# Designing a nanobody against a cupin domain

The target is a cupin type-2 domain-containing protein from Actinomycetes, possibly a single domain of it. The modeled binding site brings together strands, loops and a helical stretch near the end of the chain.

Target sequence: MMSTRVVSTAGEGEELTAPDATITVRISGKHTGGAFELFEVDAPRGEAAPPHRTPWPKAYYVVHGRMAVLLDGELHDLSPGSAIVIPPNAPHTFTVHTPSVQFLAFAVGDVMSAFFRDLSSHGLEALGRHGVTQ

Starting nanobody (VHH): QVQLQESGGGLVQAGGSLRLSCAGSGRLSNFFALAWFRQAPGKEREFVSSINMTDGKAVYRDSVKGRFTIARDNAANAVYLQMNSLKPEDTAVYYCAALNLANIFLYWGQGTQVTVSS

Here is the predicted structure of the unmutated complex.
Amino acid sequence: MMSTRVVSTAGEGEELTAPDATITVRISGKHTGGAFELFEVDAPRGEAAPPHRTPWPKAYYVVHGRMAVLLDGELHDLSPGSAIVIPPNAPHTFTVHTPSVQFLAFAVGDVMSAFFRDLSSHGLEALGRHGVTQ
Amino acid sequence: QVQLQESGGGLVQAGGSLRLSCAGSGRLSNFFALAWFRQAPGKEREFVSSINMTDGKAVYRDSVKGRFTIARDNAANAVYLQMNSLKPEDTAVYYCAALNLANIFLYWGQGTQVTVSS
């Protein structure tokens, strides 16, 4: 395993901001030898979105606020301390019940950060390149 | 549900200009990005341009750089594609699309036909 930084403090990490969420790379795959990544997601209450599919496995863990995850057609209410697994290619979306929510997204591999960098740098062509579908 | 509607398409001579508009039933500035895609008969839909709705940064397909300009007007709740120096190979149905960041879903308009005659 490559030598990696062992601590990520608040305010560190690459950040991508939009009206529907801020996504911060808290642990990059570069620091885990490509094994996993950790993201902080801060999202206000907003309009519901239909489900999408991502080919990488991930999990959410709620830190503050309340949200619901629609996963494979089933609705799961999540409060702080709740966790949910998102299997690869399972259709999913989330909605925010409180004025805002903060949750951690754990992603297997190093694909999720690569996807967000590609999306930011090259626009919506990134969806097809990374297998993100609806 | 957000609905997107394109307008401004039509028939134009090579070298001419058109301006496409994308309007939404909801506020377009609530999306991470707005984009234009196009699809010619028998071809796959392809990316043309996008604009980040937070910072206004635009991205262009190489073949349209310098000829096409994407712009937003948040007060009018619209995104535009100014198409100059049009070529016959620009002939396609043009689609507006909108993307959220965390709940990744592309909302699509109905499309508007652009036909460039030689």

Residues are numbered sequentially along each chain, without an antibody numbering scheme. All structures and effects on binding here are computed estimates, and none has been tested in an experiment. Each step makes a replacement in the running best, initially the starting nanobody, and is judged against it.

## Step 1: A35W

What happens when the binder's small Ala35, in CDR1, becomes tryptophan?

Prediction: A35W is computed to be strongly unfavorable. Alanine rests against target Leu124, whereas the tryptophan variant has no reliable modeled placement. A methyl group probably fits where a double ring cannot, and Ala35 stays.

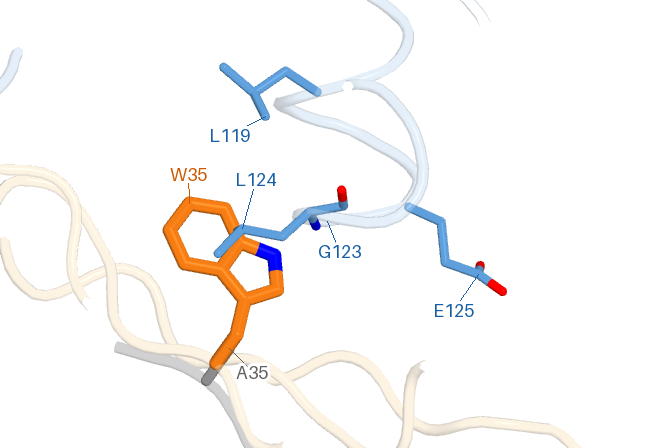
A35W overlaid on the earlier design's pose near target Leu119 and Leu124, with the old side chain gray, the new one orange and target residues blue. These views use one predicted model apiece and draw its polar contacts as dashes; the text follows the consensus of the predictions, so the two can differ.

## Step 2: N103T

How does threonine compare with another polar residue, Asn103 of the binder's CDR3?

Prediction: N103T is predicted to leave binding about the same. Both residues touch target Ala49 and Phe94. Threonine gives up contact with target Thr93 and the hydrogen bonds to Thr93 and the Phe94 backbone, while binder Asn100 stops packing against target Asp20. A new backbone hydrogen bond to target His52 may compensate. The replacement is not kept.

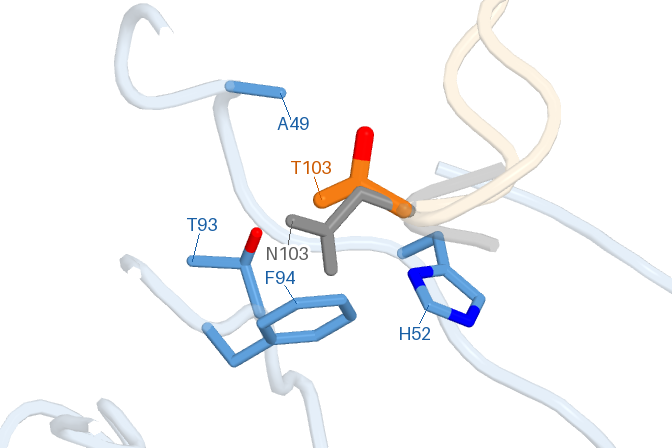
N103T with target Ala49, His52, Thr93 and Phe94.

## Step 3: L106R

What follows if arginine brings a positive charge to binder position 106, in CDR3?

Prediction: L106R is predicted to weaken binding greatly. Leucine lies against target Leu124 and Leu127, and its backbone hydrogen-bonds to target Gln134. With arginine, no dependable complex emerges, plausibly because a long, charged side chain suits those nonpolar neighbors poorly. Leu106 remains.

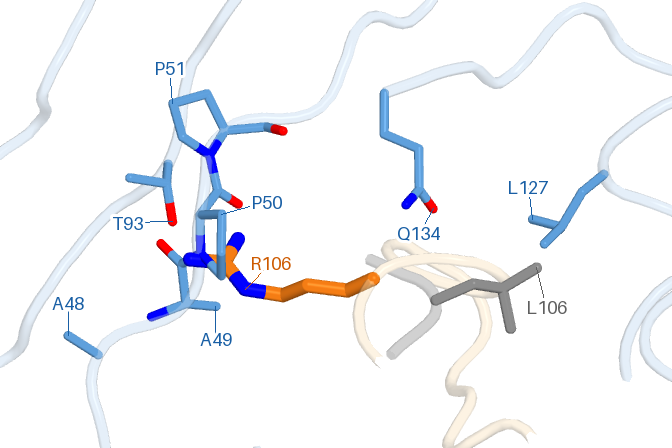
L106R overlaid on the earlier design's pose, with target Pro50, Leu127 and Gln134.

## Step 4: I104S

Suppose the binder's Ile104, in CDR3, becomes a small, polar serine: what changes?

Prediction: I104S is computed to be highly unfavorable. Isoleucine meets target His52, Phe115 and Val132, with a backbone hydrogen bond to His52. The serine variant cannot be placed with confidence and is dropped. Serine probably offers too little hydrocarbon to cover this largely nonpolar patch.

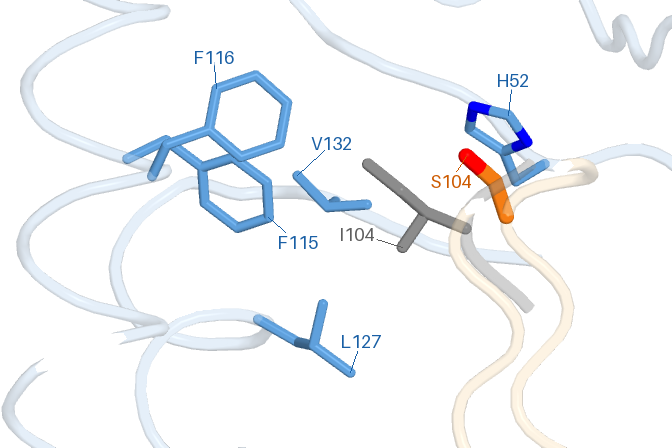
I104S overlaid on the earlier design's pose, with target His52, Phe115 and Val132.

## Step 5: V59Q

In the binder's CDR2, what does exchanging Val59 for glutamine do?

Prediction: V59Q is predicted to weaken binding sharply. Valine sits against target His122, and with glutamine the binding arrangement becomes uncertain. A compact nonpolar group may suit the histidine ring better than a longer, flexible amide. The starting design is still the running best.

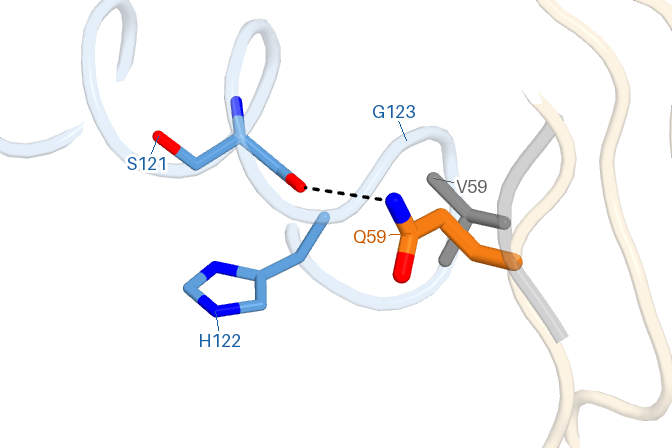
V59Q with target Ser121, His122 and Gly123.

## Step 6: I104L

Back in CDR3, what if the binder's Ile104 becomes its isomer, leucine?

Prediction: I104L is predicted to strengthen binding greatly. Leucine keeps touching target His52 and Phe115 but loses the Val132 contact and the backbone hydrogen bond to His52. Its neighbors adjust: binder Leu99 gains contact with target Leu127, binder Leu101 trades target Phe116 for Thr17, and packing against target Asp20 passes from binder Asn100 to Ala102.

Moving the side-chain branch one carbon outward may let the whole loop settle better, since the contacts of position 104 alone do not explain the gain. This variant becomes the running best.

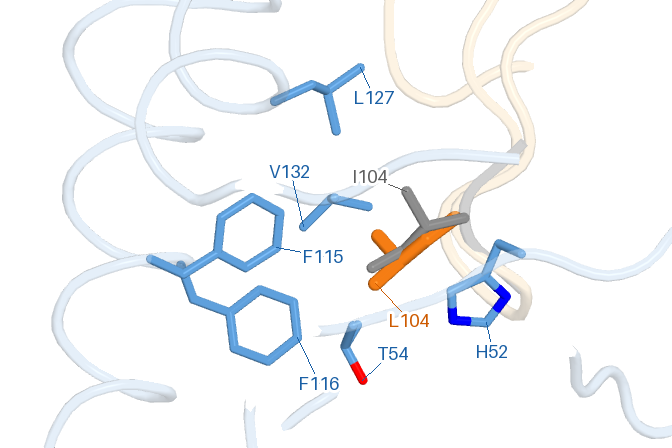
I104L with target His52, Phe115, Phe116 and Val132.

## Step 7: F105Y

What does adding a hydroxyl to the binder's Phe105, in CDR3, bring?

Prediction: F105Y is computed to be roughly neutral. Tyrosine touches target Pro50 and Gln134 just as phenylalanine does. Aromatic rings stack well against proline, and the shared ring probably does the work. The running best keeps Phe105.

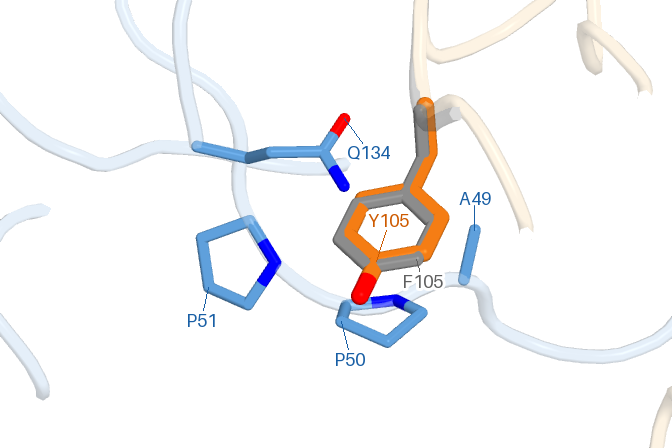
F105Y with target Pro50 and Gln134.

## Step 8: N30V

How does the binder respond when Asn30, in CDR1, becomes nonpolar valine?

Prediction: N30V is predicted to weaken binding. Asparagine only grazes target Pro19 and Asp20, and valine grazes Pro19 alone. Binder Leu101 also loses target Thr17. A polar residue may suit this rim of the interface better, though such faint contacts are thin evidence. Asn30 is retained.

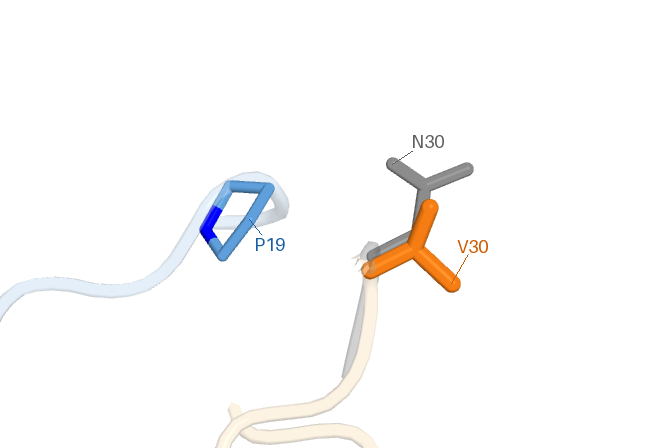
N30V with target Pro19.

## Step 9: F31V

And if valine instead replaces the binder's next CDR1 residue, Phe31?

Prediction: F31V is computed to be very unfavorable. Either residue merely brushes target Pro19. Binder Leu101 loses target Thr17, while hydrogen bonds appear from the binder's Gln1 backbone to target Glu47 and from binder Ser50 to the target's Leu124 backbone. These contacts do not explain so large a loss. Phe31, which stays, may help shape the binder's own loops.

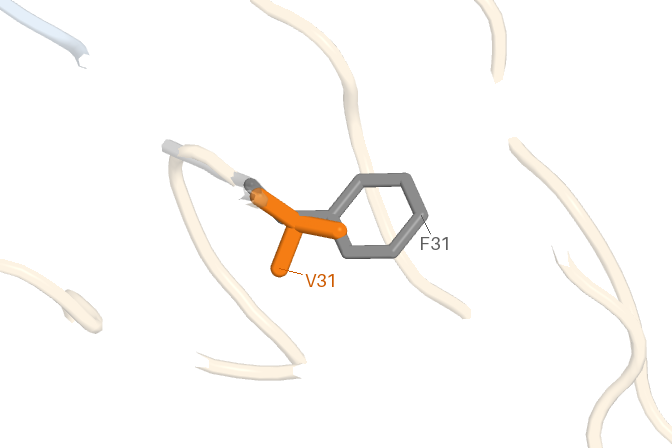
F31V, with no target residue close enough to be drawn.

## Step 10: F105W

What comes of giving binder position 105, in CDR3, the larger rings of tryptophan?

Prediction: F105W is predicted to weaken binding severely. Phenylalanine fits against target Pro50 and Gln134, but the tryptophan variant finds no convincing placement and is set aside. Because tyrosine is tolerated, the likely obstacle is the width of the fused rings.

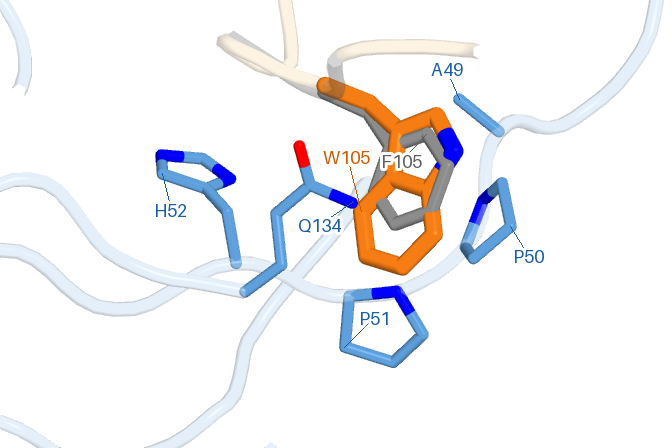
F105W with target Pro50, His52 and Gln134.

## Step 11: N103T

With Leu104 now beside it, how does threonine fare at the binder's CDR3 position 103?

Prediction: This time N103T is computed to be unfavorable. Threonine again touches target Ala49 and Phe94 while losing the Thr93 contact and the hydrogen bonds to Thr93 and Phe94. Binder Leu101 shifts from target Thr17 back to Phe116, and packing against target Asp20 returns from binder Ala102 to Asn100.

In this running best, Asn103 already has the backbone hydrogen bond to target His52, so threonine may have nothing to offer in exchange. The effect of a replacement can depend on its neighbors. Asn103 stays.

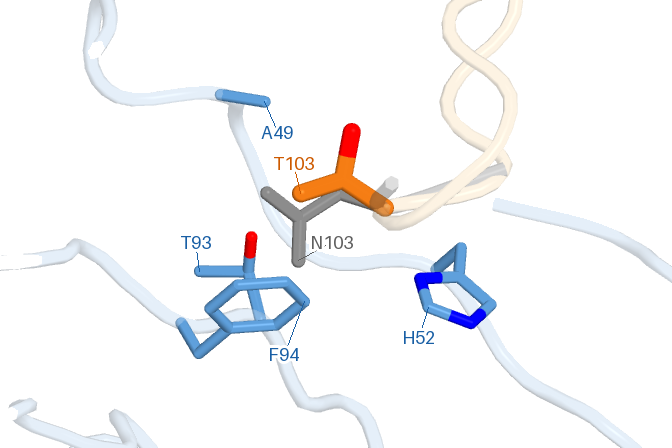
N103T with target Ala49, His52, Thr93 and Phe94.

## Step 12: F105V

What if the binder's Phe105, in CDR3, becomes valine, still nonpolar but smaller?

Prediction: F105V is computed to be strongly unfavorable and is discarded. The ring that meets target Pro50 and Gln134 is gone, and no trustworthy complex results. Together with tyrosine and tryptophan, this suggests a preference for a single six-membered aromatic ring.

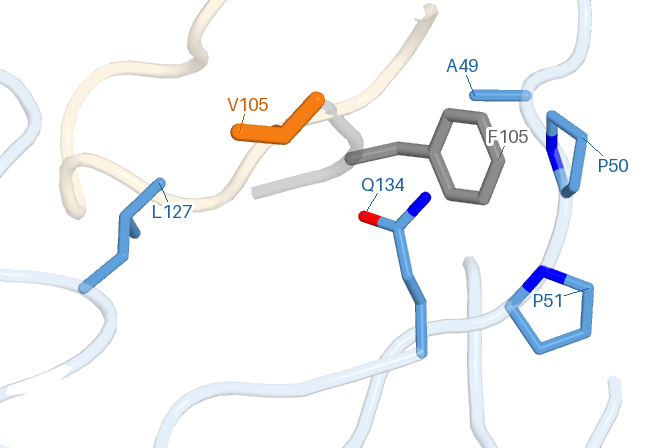
F105V overlaid on the earlier design's pose, with target Pro50 and Gln134.

## Step 13: F32Y

In CDR1, what is the effect of turning the binder's Phe32 into tyrosine?

Prediction: F32Y is predicted to strengthen binding. Both rings lie against the nonpolar target residues Leu16, Ala18 and Leu119, and no new hydrogen bond appears, so the contacts leave the gain unexplained. Perhaps the hydroxyl suits a ring edge exposed to water. Tyr32 joins Leu104 in the running best.

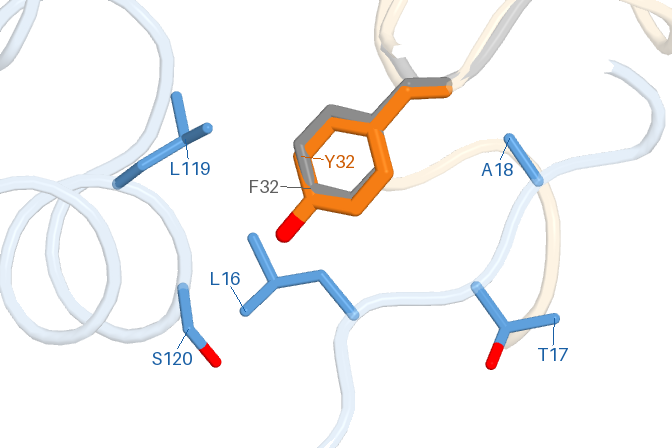
F32Y with target Leu16, Ala18 and Leu119.

## Step 14: N100Q

What happens when the binder's Asn100, in CDR3, is lengthened by one carbon to glutamine?

Prediction: N100Q is predicted to weaken binding greatly. Asparagine hydrogen-bonds to target Asp20, whereas the glutamine variant cannot be positioned reliably. Both carry an amide, so the longer reach probably misplaces that group or crowds the loop. The running best is unchanged.

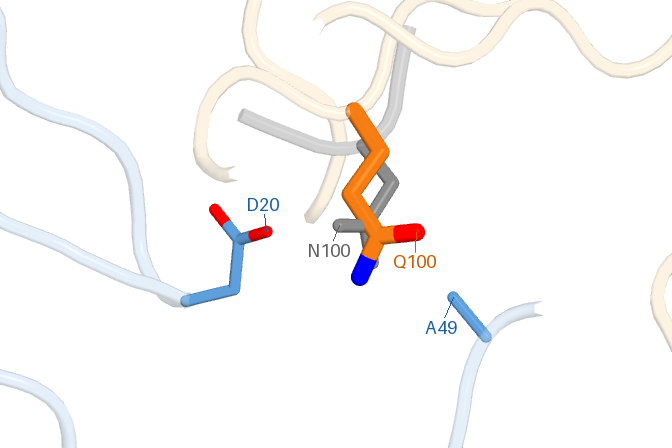
N100Q overlaid on the earlier design's pose, with target Asp20 and Ala49.

## Step 15: L104F

How does aromatic phenylalanine compare with leucine at the binder's CDR3 position 104?

Prediction: L104F is computed to be unfavorable. Phenylalanine keeps leucine's contacts with target His52 and Phe115 and also reaches Ile23 and Phe116. Touching more of the target need not mean fitting it better, and the rigid ring may strain the loop. Leucine, which stays, appears to have the most suitable size and shape of the residues tried.

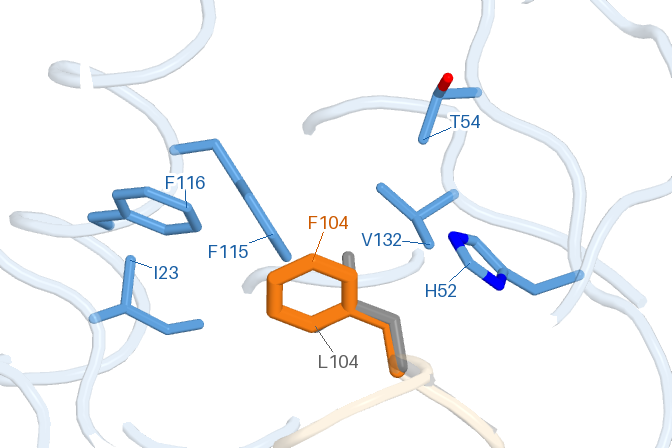
L104F with target Ile23, His52, Phe115 and Phe116.

## Step 16: N100G

Suppose glycine removes the side chain of the binder's Asn100, in CDR3: what then?

Prediction: N100G is predicted to weaken binding. The hydrogen bond to target Asp20 gives way to a glancing contact. Binder Leu101 gains target Phe116 and binder Trp108 hydrogen-bonds to target Gln134, apparently without making up the difference. Asn100 is kept. Glycine may cost less than glutamine because it forfeits the bond without adding bulk.

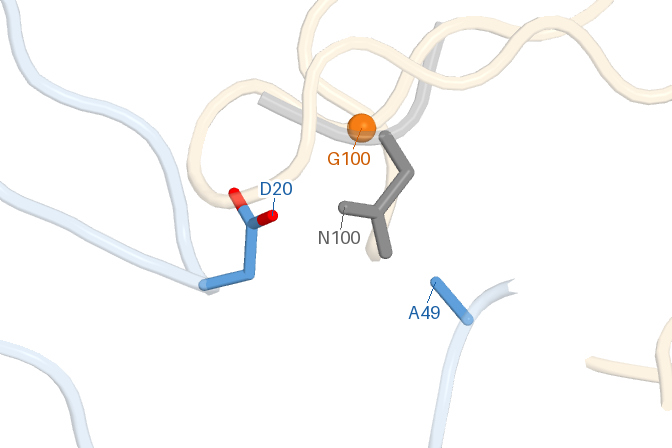
N100G with target Asp20 and Ala49.

## Step 17: L106F

What does a larger hydrophobic residue, phenylalanine, do in place of the binder's Leu106 in CDR3?

Prediction: L106F is computed to be highly unfavorable. It preserves leucine's contact with target Leu127 and the backbone hydrogen bond to Gln134, and adds packing against Thr133 and Gln134. Binder Phe105 also reaches target Ala49. The contacts do not account for the loss, though this result and arginine's both fit a position with little tolerance for extra size. Leu106 remains.

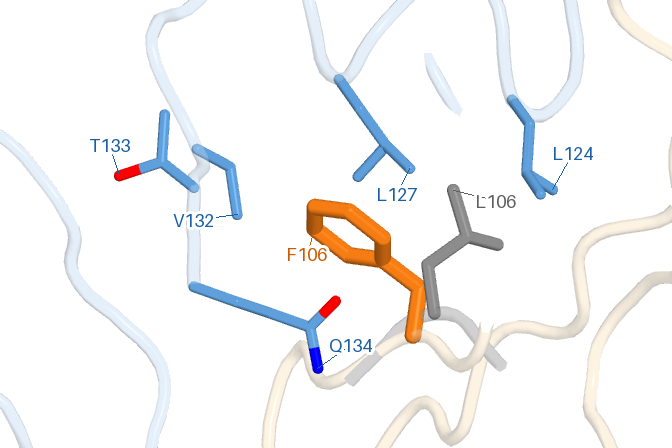
L106F with target Leu127, Thr133 and Gln134.

## The resulting design: F32Y+I104L

The best design overall carries F32Y+I104L and is predicted to bind much more strongly than the start, with a confidently modeled interface.

Final sequence: QVQLQESGGGLVQAGGSLRLSCAGSGRLSNFYALAWFRQAPGKEREFVSSINMTDGKAVYRDSVKGRFTIARDNAANAVYLQMNSLKPEDTAVYYCAALNLANLFLYWGQGTQVTVSS

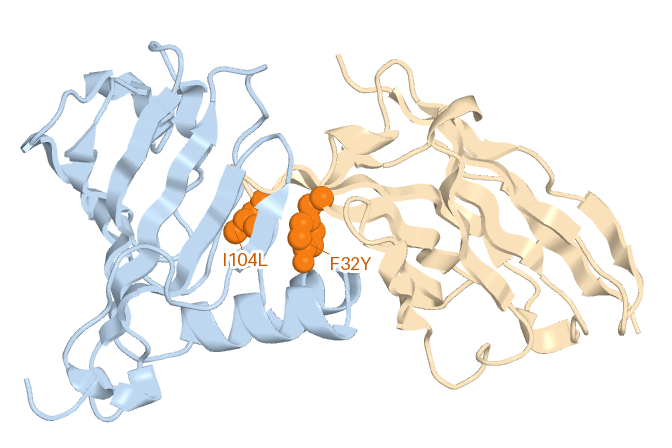
The whole final complex, with the target pale blue, the binder pale orange and the side chains changed by F32Y+I104L as orange spheres.

## What does this target want from a binder?

The predictions favor an interface led by CDR3, with closely fitted hydrophobic side chains. They prefer leucine at binder position 104 against target His52 and Phe115, phenylalanine or tyrosine at 105 against target Pro50, and leucine at 106 beside target Leu127. Among polar residues, they favor binder Asn100 bonding to target Asp20 and binder Asn103 bonding to target Thr93 and Phe94.

Outside CDR3, they favor tyrosine at binder position 32, a small residue at 35 facing target Leu124, and valine at 59 beside target His122. Binder Phe37, Phe47, Leu99 and Leu101 add further nonpolar contact, although no step tests them.

The predictions argue against extra bulk at binder positions 35, 100, 104 and 106, against tryptophan or valine at 105, and against the polar or charged replacements tried at 59, 104 and 106. They also discourage glycine at 100, and valine in place of binder Asn30 or Phe31, even though those CDR1 residues hardly reach the target.